User: Which surface of the target, a bacterial cupin type-2 domain-containing protein, does this 82-residue minibinder cover?

Target: MKVITLKDHQQFSSDKMKKNNLFQTERFFCDVYCLEPGQEQKGHVHGHQDKVYIVLEGQGMFQVGAGRQVLEAGQGTLAPAGEEHGVKNHTSKRLSLLVFVSPNPS

Starting binder: GDDDDEEVELTPEEKEYYKKGGKGLPPFKFSAKKGGVEVLKDFINAFKKMKLFYKDDPETAEALDQIIAMLKEQRAKLRAAQ

Backbone model:
């Protein structure tokens, strides 16, 4: 079993949120998103992919469809295919997320 | 071990998801409670279920094992901080 140390993959950028790839297979990919205060992934839609967000550290404001909710470390949500979704670090502290997307685009 | 070593089985609903052409995490519900230990257990179980579906795809199964291990470590970290 390969051991991933999350802190080695949690890189932040002052310019914009950073996606740090952890895993890539033909079936899915899995990243860590790192957001400084005020950074965001604006609302967008995946037509054929489900996306899971799991908060690793910090808090963020999540949007899935018409719903909006603050999630904190250990909480998560599913954005089904076809649902608009996004996340903003609305706090003064760093936010890191595990992000799982399946299936991969062909 | 503890509950992290529990085997999982697909429910009839989860089997139906894959039978209809589902390829990812099966639909699942998780606790609406705040706090990460219980929610992480729900996600760990969901990834284990996806691994059962992909048991004959070693690359996918191995990556899912690594995600599961990482979530178990994160849950242990949260337990220690409570």

Expert: It covers a largely hydrophobic face of beta strands and the adjoining loops, using its second and third helices and some loop residues. All structures and binding outcomes here are computed, not measured. Each step makes one replacement in the incumbent, the best design so far, and is judged against it.

User: Binder E59, in helix 3, rests against target T25. How would E59Q change the interaction?

Expert: It likely wouldn't change predicted binding, so the starting design stays. Glutamine only grazes target Q24 and T25, and the charge at this position seems dispensable.

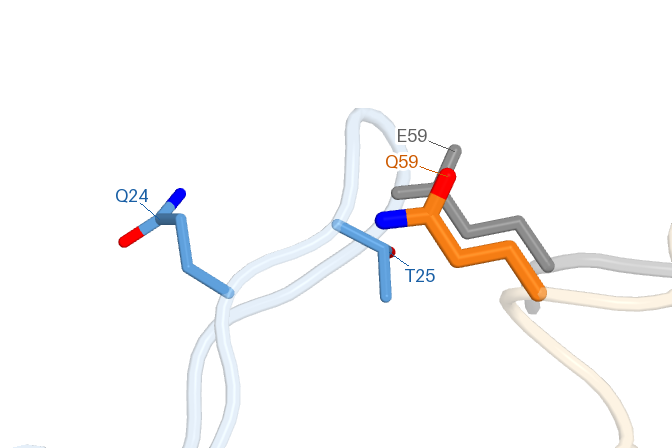
E59Q beside target Q24 and T25, with the old side chain gray, the new one orange and target residues blue. These views use one predicted model apiece and draw its polar contacts as dashes; the text goes by what most predictions agree on, which may be fewer bonds.

User: Binder F43, in helix 2, lies on target V52, I54 and G76. Does F43A bind more tightly or more loosely than the incumbent?

Expert: More loosely, by prediction. Alanine hardly reaches target I54, so removing the ring probably leaves this hydrophobic patch poorly covered.

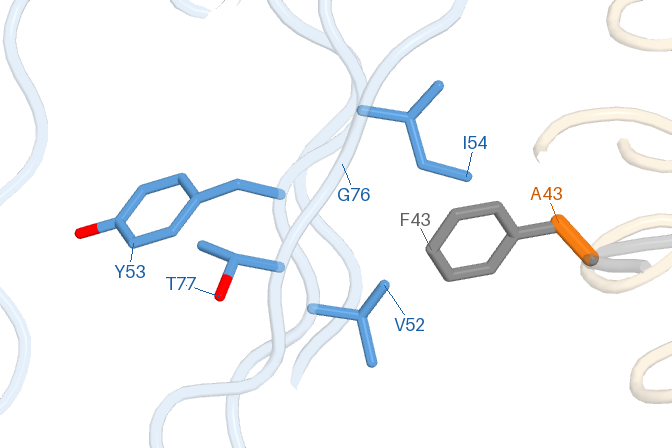
F43A with target V52, I54 and G76.

User: Binder loop residue L25 touches target F100. Tell me whether L25V leaves binding better or worse.

Expert: Worse, as modelled. The variant cannot be placed reliably, so its contacts offer no explanation. The shorter, branched valine may simply reach the ring less well.

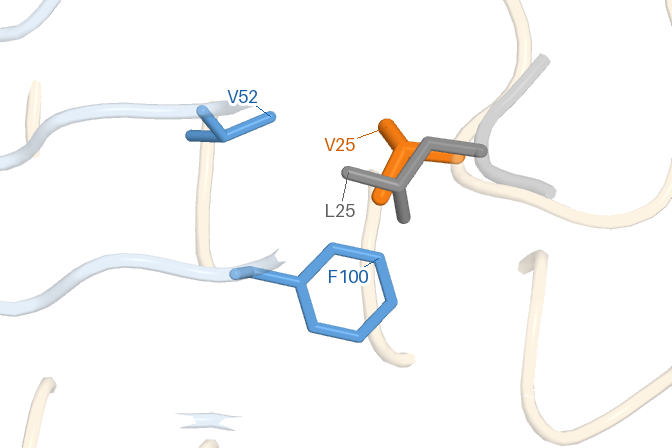
L25V near target V52 and F100.

User: Binder A63, in helix 3, sits against target F23 and F28. What would A63N do to the interaction?

Expert: It is predicted to weaken it greatly. The resulting structure is uncertain, but a polar amide plausibly fits badly against these aromatic rings.

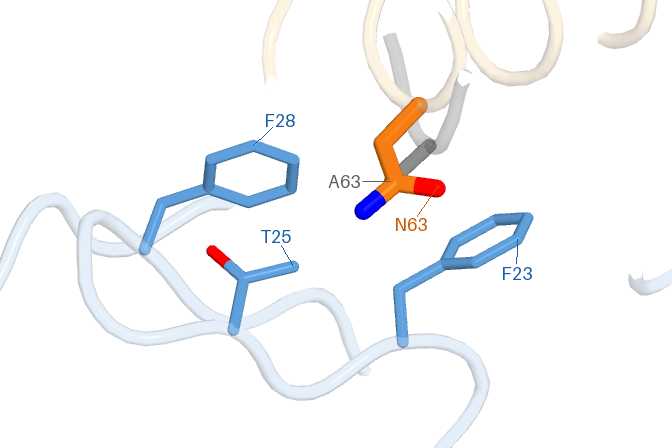
A63N with target F23, T25 and F28.

User: Binder Y54, in helix 2, leans on target R27. Is binding tighter or looser with Y54Q?

Expert: Neither; it is expected to bind about as well, and tyrosine stays. Glutamine hydrogen-bonds to target R27, while binder K23 comes near that like charge and binder T60 loses touch with it. The gains and losses may cancel.

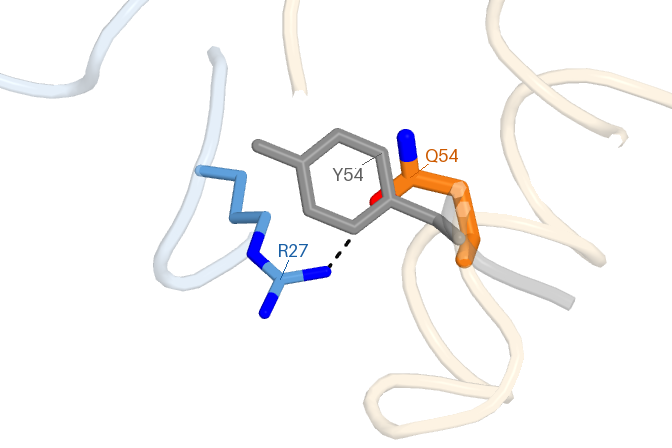
Y54Q beside target R27.

User: Back at binder A63, against target F23 and F28, does A63P leave binding better or worse?

Expert: Far better in the prediction, and A63P joins the incumbent. Proline keeps both aromatic neighbours and adds target T25. Binder L64 now reaches target F100, although the salt bridge from binder D57 to target R27 is lost. Proline often disrupts helices, but near the start of this one it is probably tolerated, and its compact nonpolar ring may fill the space better.

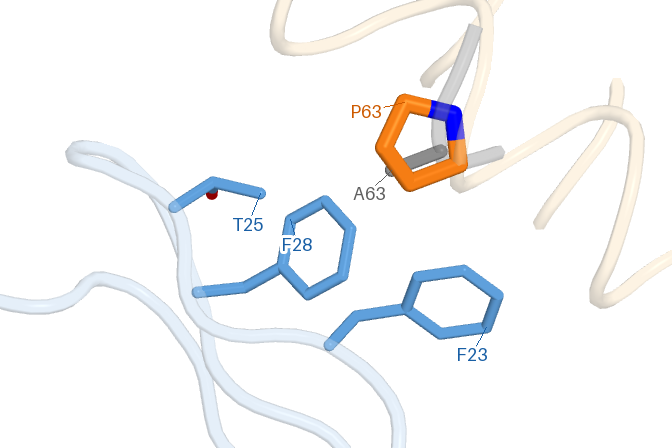
A63P with target F23, T25 and F28.

User: Binder L25 now touches target F100 and makes a backbone hydrogen bond to target S102. How would L25Q affect the interaction?

Expert: It would weaken it, by prediction. Glutamine finds no lasting contact, and binder Y17 and P26 meet target D50. That suggests the loop shifts once it loses its hydrophobic anchor.

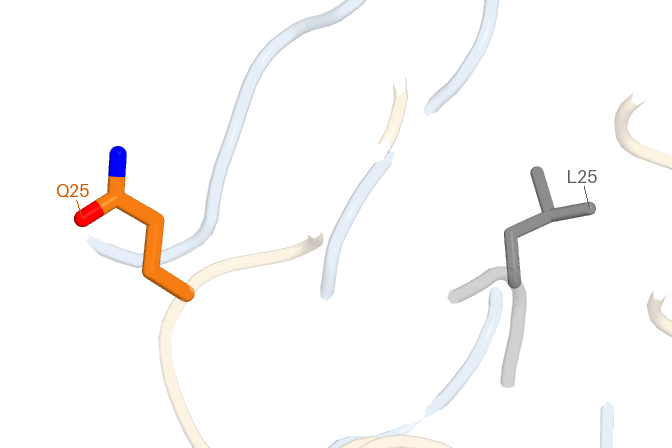
L25Q, with the old binder laid onto the new pose and no target residue near enough to draw.

User: Binder loop residue F30 lies along target T77 and L78. Does F30Y bind more tightly or more loosely?

Expert: More tightly, as computed, so F30Y is carried forward with A63P. Tyrosine preserves those contacts and hydrogen-bonds to target T77 and the backbone of L78. The added hydroxyl apparently finds polar partners without sacrificing the ring's fit.

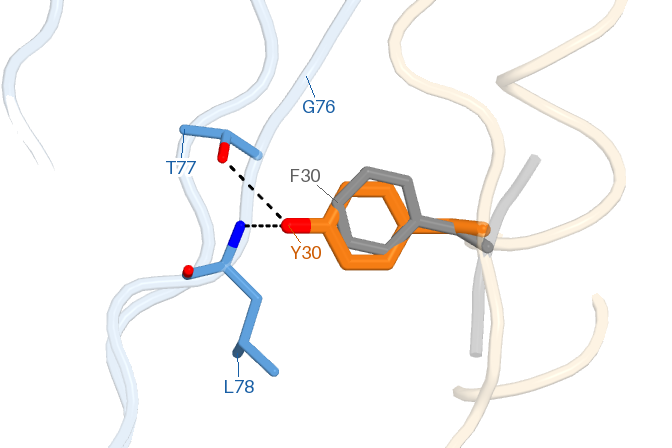
F30Y with target G76, T77 and L78.

User: Binder M50, in helix 2, meets target F100. Tell me whether M50L is better or worse than the incumbent.

Expert: Far worse for predicted binding. Leucine still meets target F100, though binder Y30 loses its hold on target L78. The contacts don't fully explain so large a drop; perhaps branched leucine cannot settle where flexible methionine does.

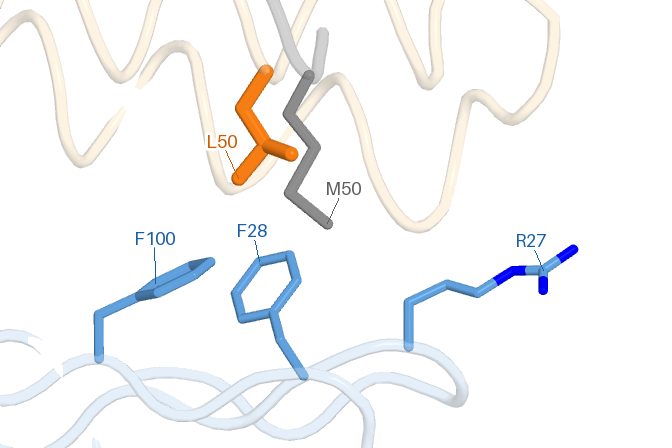
M50L near target R27, F28 and F100.

User: Binder L64, in helix 3, spans target F28 and F100. How would L64V change the interaction?

Expert: It is expected to weaken it sharply. Valine keeps target F28 but misses F100, and binder P63 slips off target F28. Leucine's extra length seems necessary to bridge the rings.

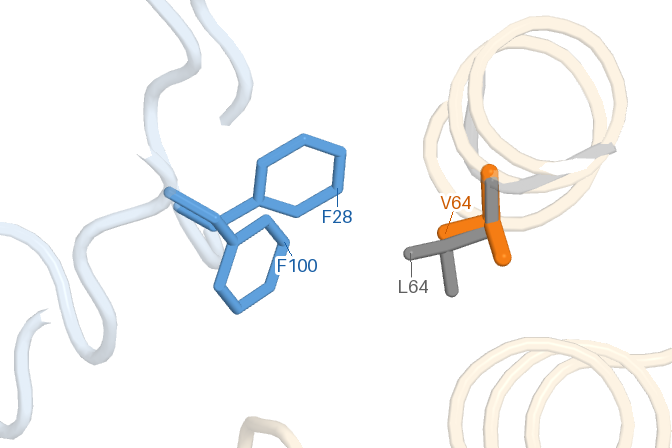
L64V with target F28 and F100.

User: Binder Y30 lies against target T77 and L78 and hydrogen-bonds to both. Does Y30S make binding tighter or looser?

Expert: Looser, according to the prediction. Serine holds no stable contact with the target. A hydroxyl alone is apparently of little use without the ring that carries it to the strand.

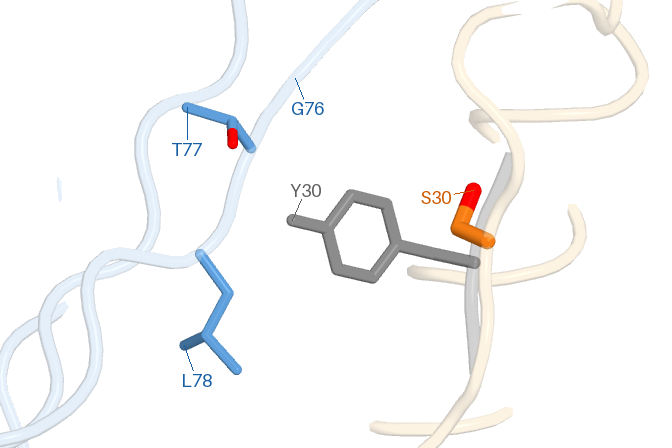
Y30S with target G76, T77 and L78.

User: Binder F43 covers target V52, I54, G76 and T77. Is binding better or worse after F43Y?

Expert: Worse, as modelled. Tyrosine hydrogen-bonds to the backbone of target G76 and T77, while binder L25 loses its bond to target S102. The new bonds may not repay the cost of stripping water from the hydroxyl and making room for it.

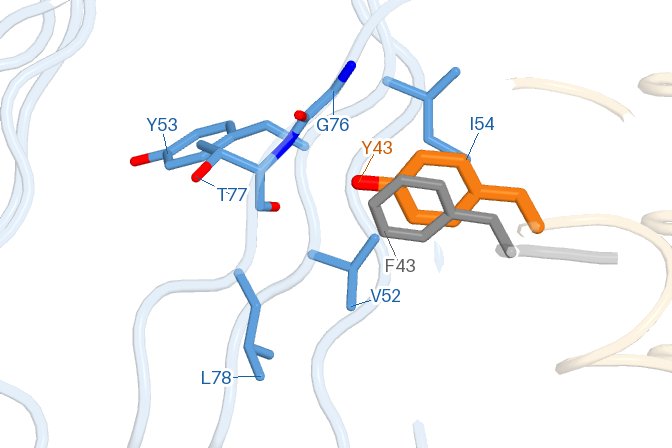
F43Y with target V52, I54, G76 and T77.

User: Binder F47, in helix 2, presses against target F100. What would F47N do to the interaction?

Expert: It would weaken it greatly, by prediction. Asparagine only brushes target F100, and binder M50 loses that contact. Binder F43 picks up target F100 but leaves G76 and T77. The ring at binder position 47 probably supports the whole hydrophobic cluster.

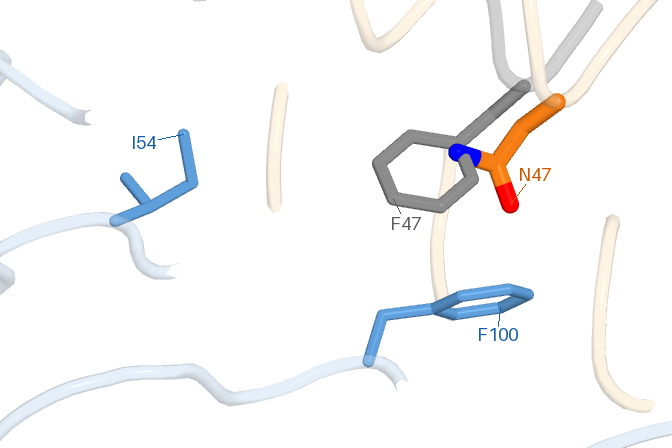
F47N near target I54 and F100.

User: Binder L25 touches target F100, with its backbone bonded to target S102. Does L25K bind more tightly or more loosely?

Expert: Far more loosely, as computed. Lysine has no settled partner, while binder Y17 and P26 meet target D50 and binder F28 meets target V52. A charged side chain likely avoids the hydrophobic site, and the rearranged loop seems unable to compensate.

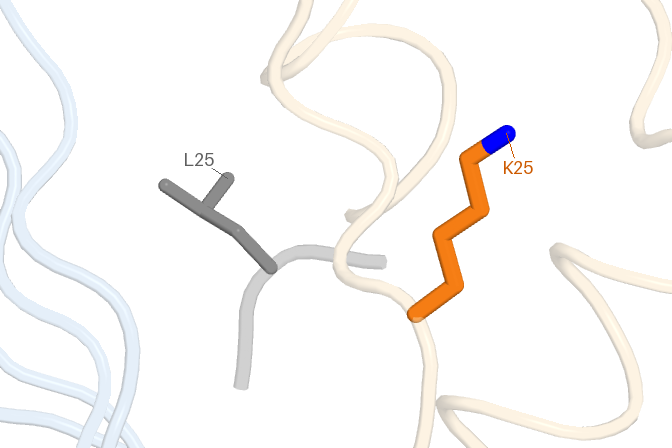
L25K, with the old binder laid onto the new pose and no target residue near enough to draw.

User: Binder P63 nestles against target F23, T25 and F28. Tell me whether P63Y leaves binding better or worse.

Expert: Far worse, in the prediction. Tyrosine retains those neighbours and adds target K2, so its own contacts don't explain the result. Its bulk may displace the binder, which would fit binder F43 losing target T77 and binder L25 losing target S102.

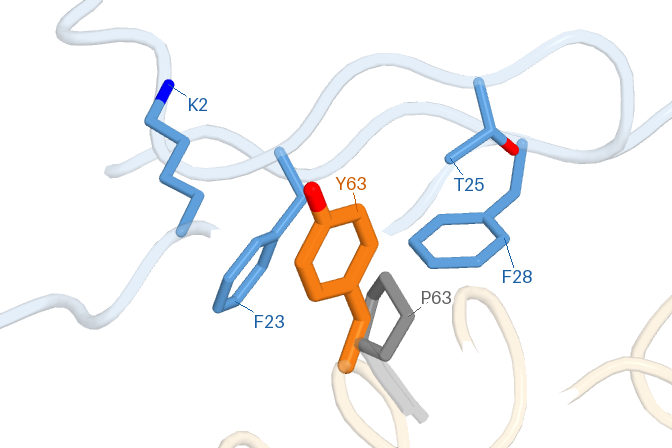
P63Y with target K2, F23, T25 and F28.

User: How would L25S change the interaction, given that the binder's leucine contacts target F100 and S102?

Expert: It is predicted to weaken it severely. Serine makes no persistent contact, and binder P63 and L64 lose target F28 and F100, respectively. Together with valine, glutamine and lysine, this suggests the position needs both leucine's reach and its nonpolar character.

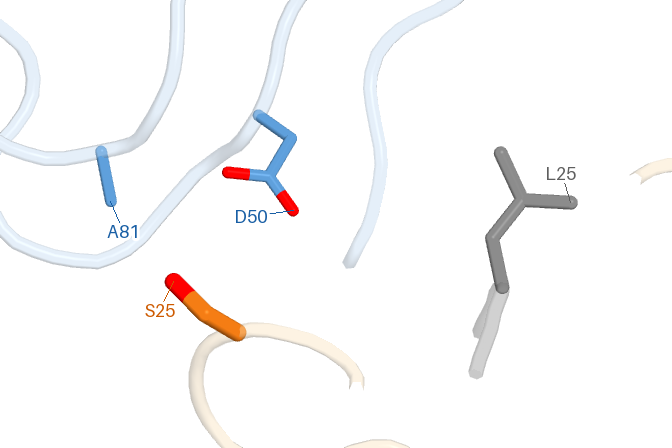
L25S near target D50 and A81, with the old binder laid onto the new pose.

User: Binder F43 sits over target V52, I54, G76 and T77. Is binding tighter or looser with F43D?

Expert: Much looser, as modelled. Aspartate touches only target I54, and binder Y30 loses its hydrogen bonds to the target. Burying a charge on a hydrophobic patch probably adds to the cost of removing the ring.

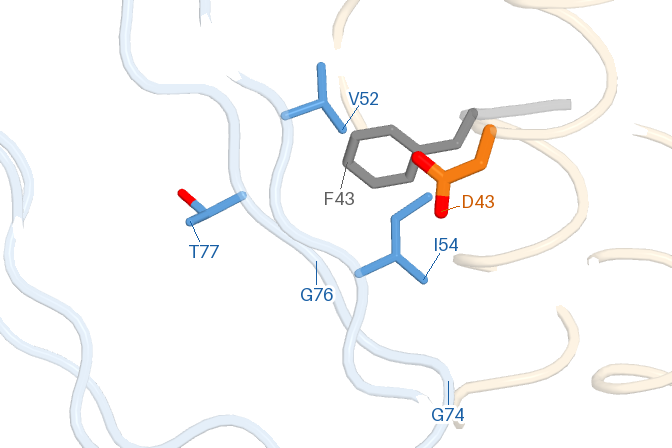
F43D with target V52, I54, G76 and T77.

User: Binder Y30 has ring contacts and hydrogen bonds with target T77 and L78. Does Y30A leave binding better or worse?

Expert: Worse, by prediction. Alanine keeps no regular contact with the target. Like serine, it appears too short to span the gap from this loop.

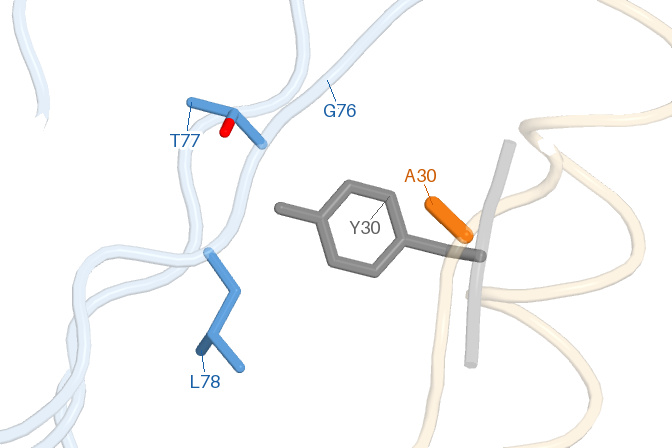
Y30A with target G76, T77 and L78.

User: Binder V39, in helix 2, touches target Q75. How would V39Q change the interaction?

Expert: It is expected to strengthen it, and V39Q enters the incumbent. Glutamine stays against target Q75 and hydrogen-bonds to the backbone of G76, while the backbone of binder K34 bonds to target Q75. Binder Y30 gives up target L78, and binder L25 its bond to target S102. The longer amide side chain probably gains more at this strand than is lost elsewhere.

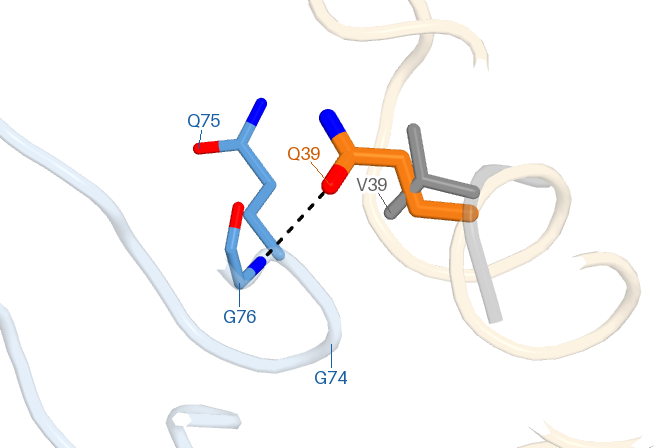
V39Q with target G74, Q75 and G76.

User: Which design is best overall?

Expert: The one carrying A63P, F30Y and V39Q. It is predicted to bind far better than the start, with a confidently modelled interface.

Final binder: GDDDDEEVELTPEEKEYYKKGGKGLPPFKYSAKKGGVEQLKDFINAFKKMKLFYKDDPETAEPLDQIIAMLKEQRAKLRAAQ

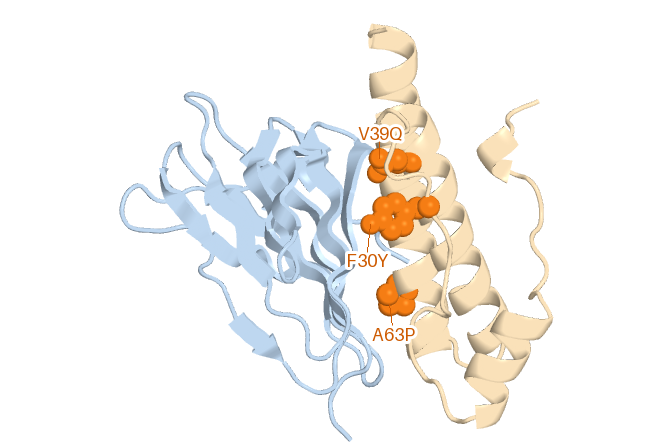
The final complex, with the target pale blue, the binder pale orange and the side chains changed by F30Y, V39Q and A63P as orange spheres.

User: What does this target want from a binder?

Expert: The predictions favor a closely fitted hydrophobic core. That means phenylalanine at binder position 43 over target V52 and I54, and binder L25, F47, M50 and L64 around target F100. At binder position 63 they favor compact proline against target F23, T25 and F28. Binder I67, M70 and L71 extend this surface, though no step tests them.

Beside the core, they favor side chains long enough to hydrogen-bond with the target strand at G76 and T77: tyrosine at binder position 30 and glutamine at 39. Binder positions 54 and 59 accept glutamine with little predicted effect.

They disfavor polar or charged replacements in the core, shorter side chains at binder positions 25, 30, 43 and 64, and a bulky ring at 63. Even conservative replacements need care, since M50L keeps its contact and F43Y adds hydrogen bonds, yet both lower predicted binding.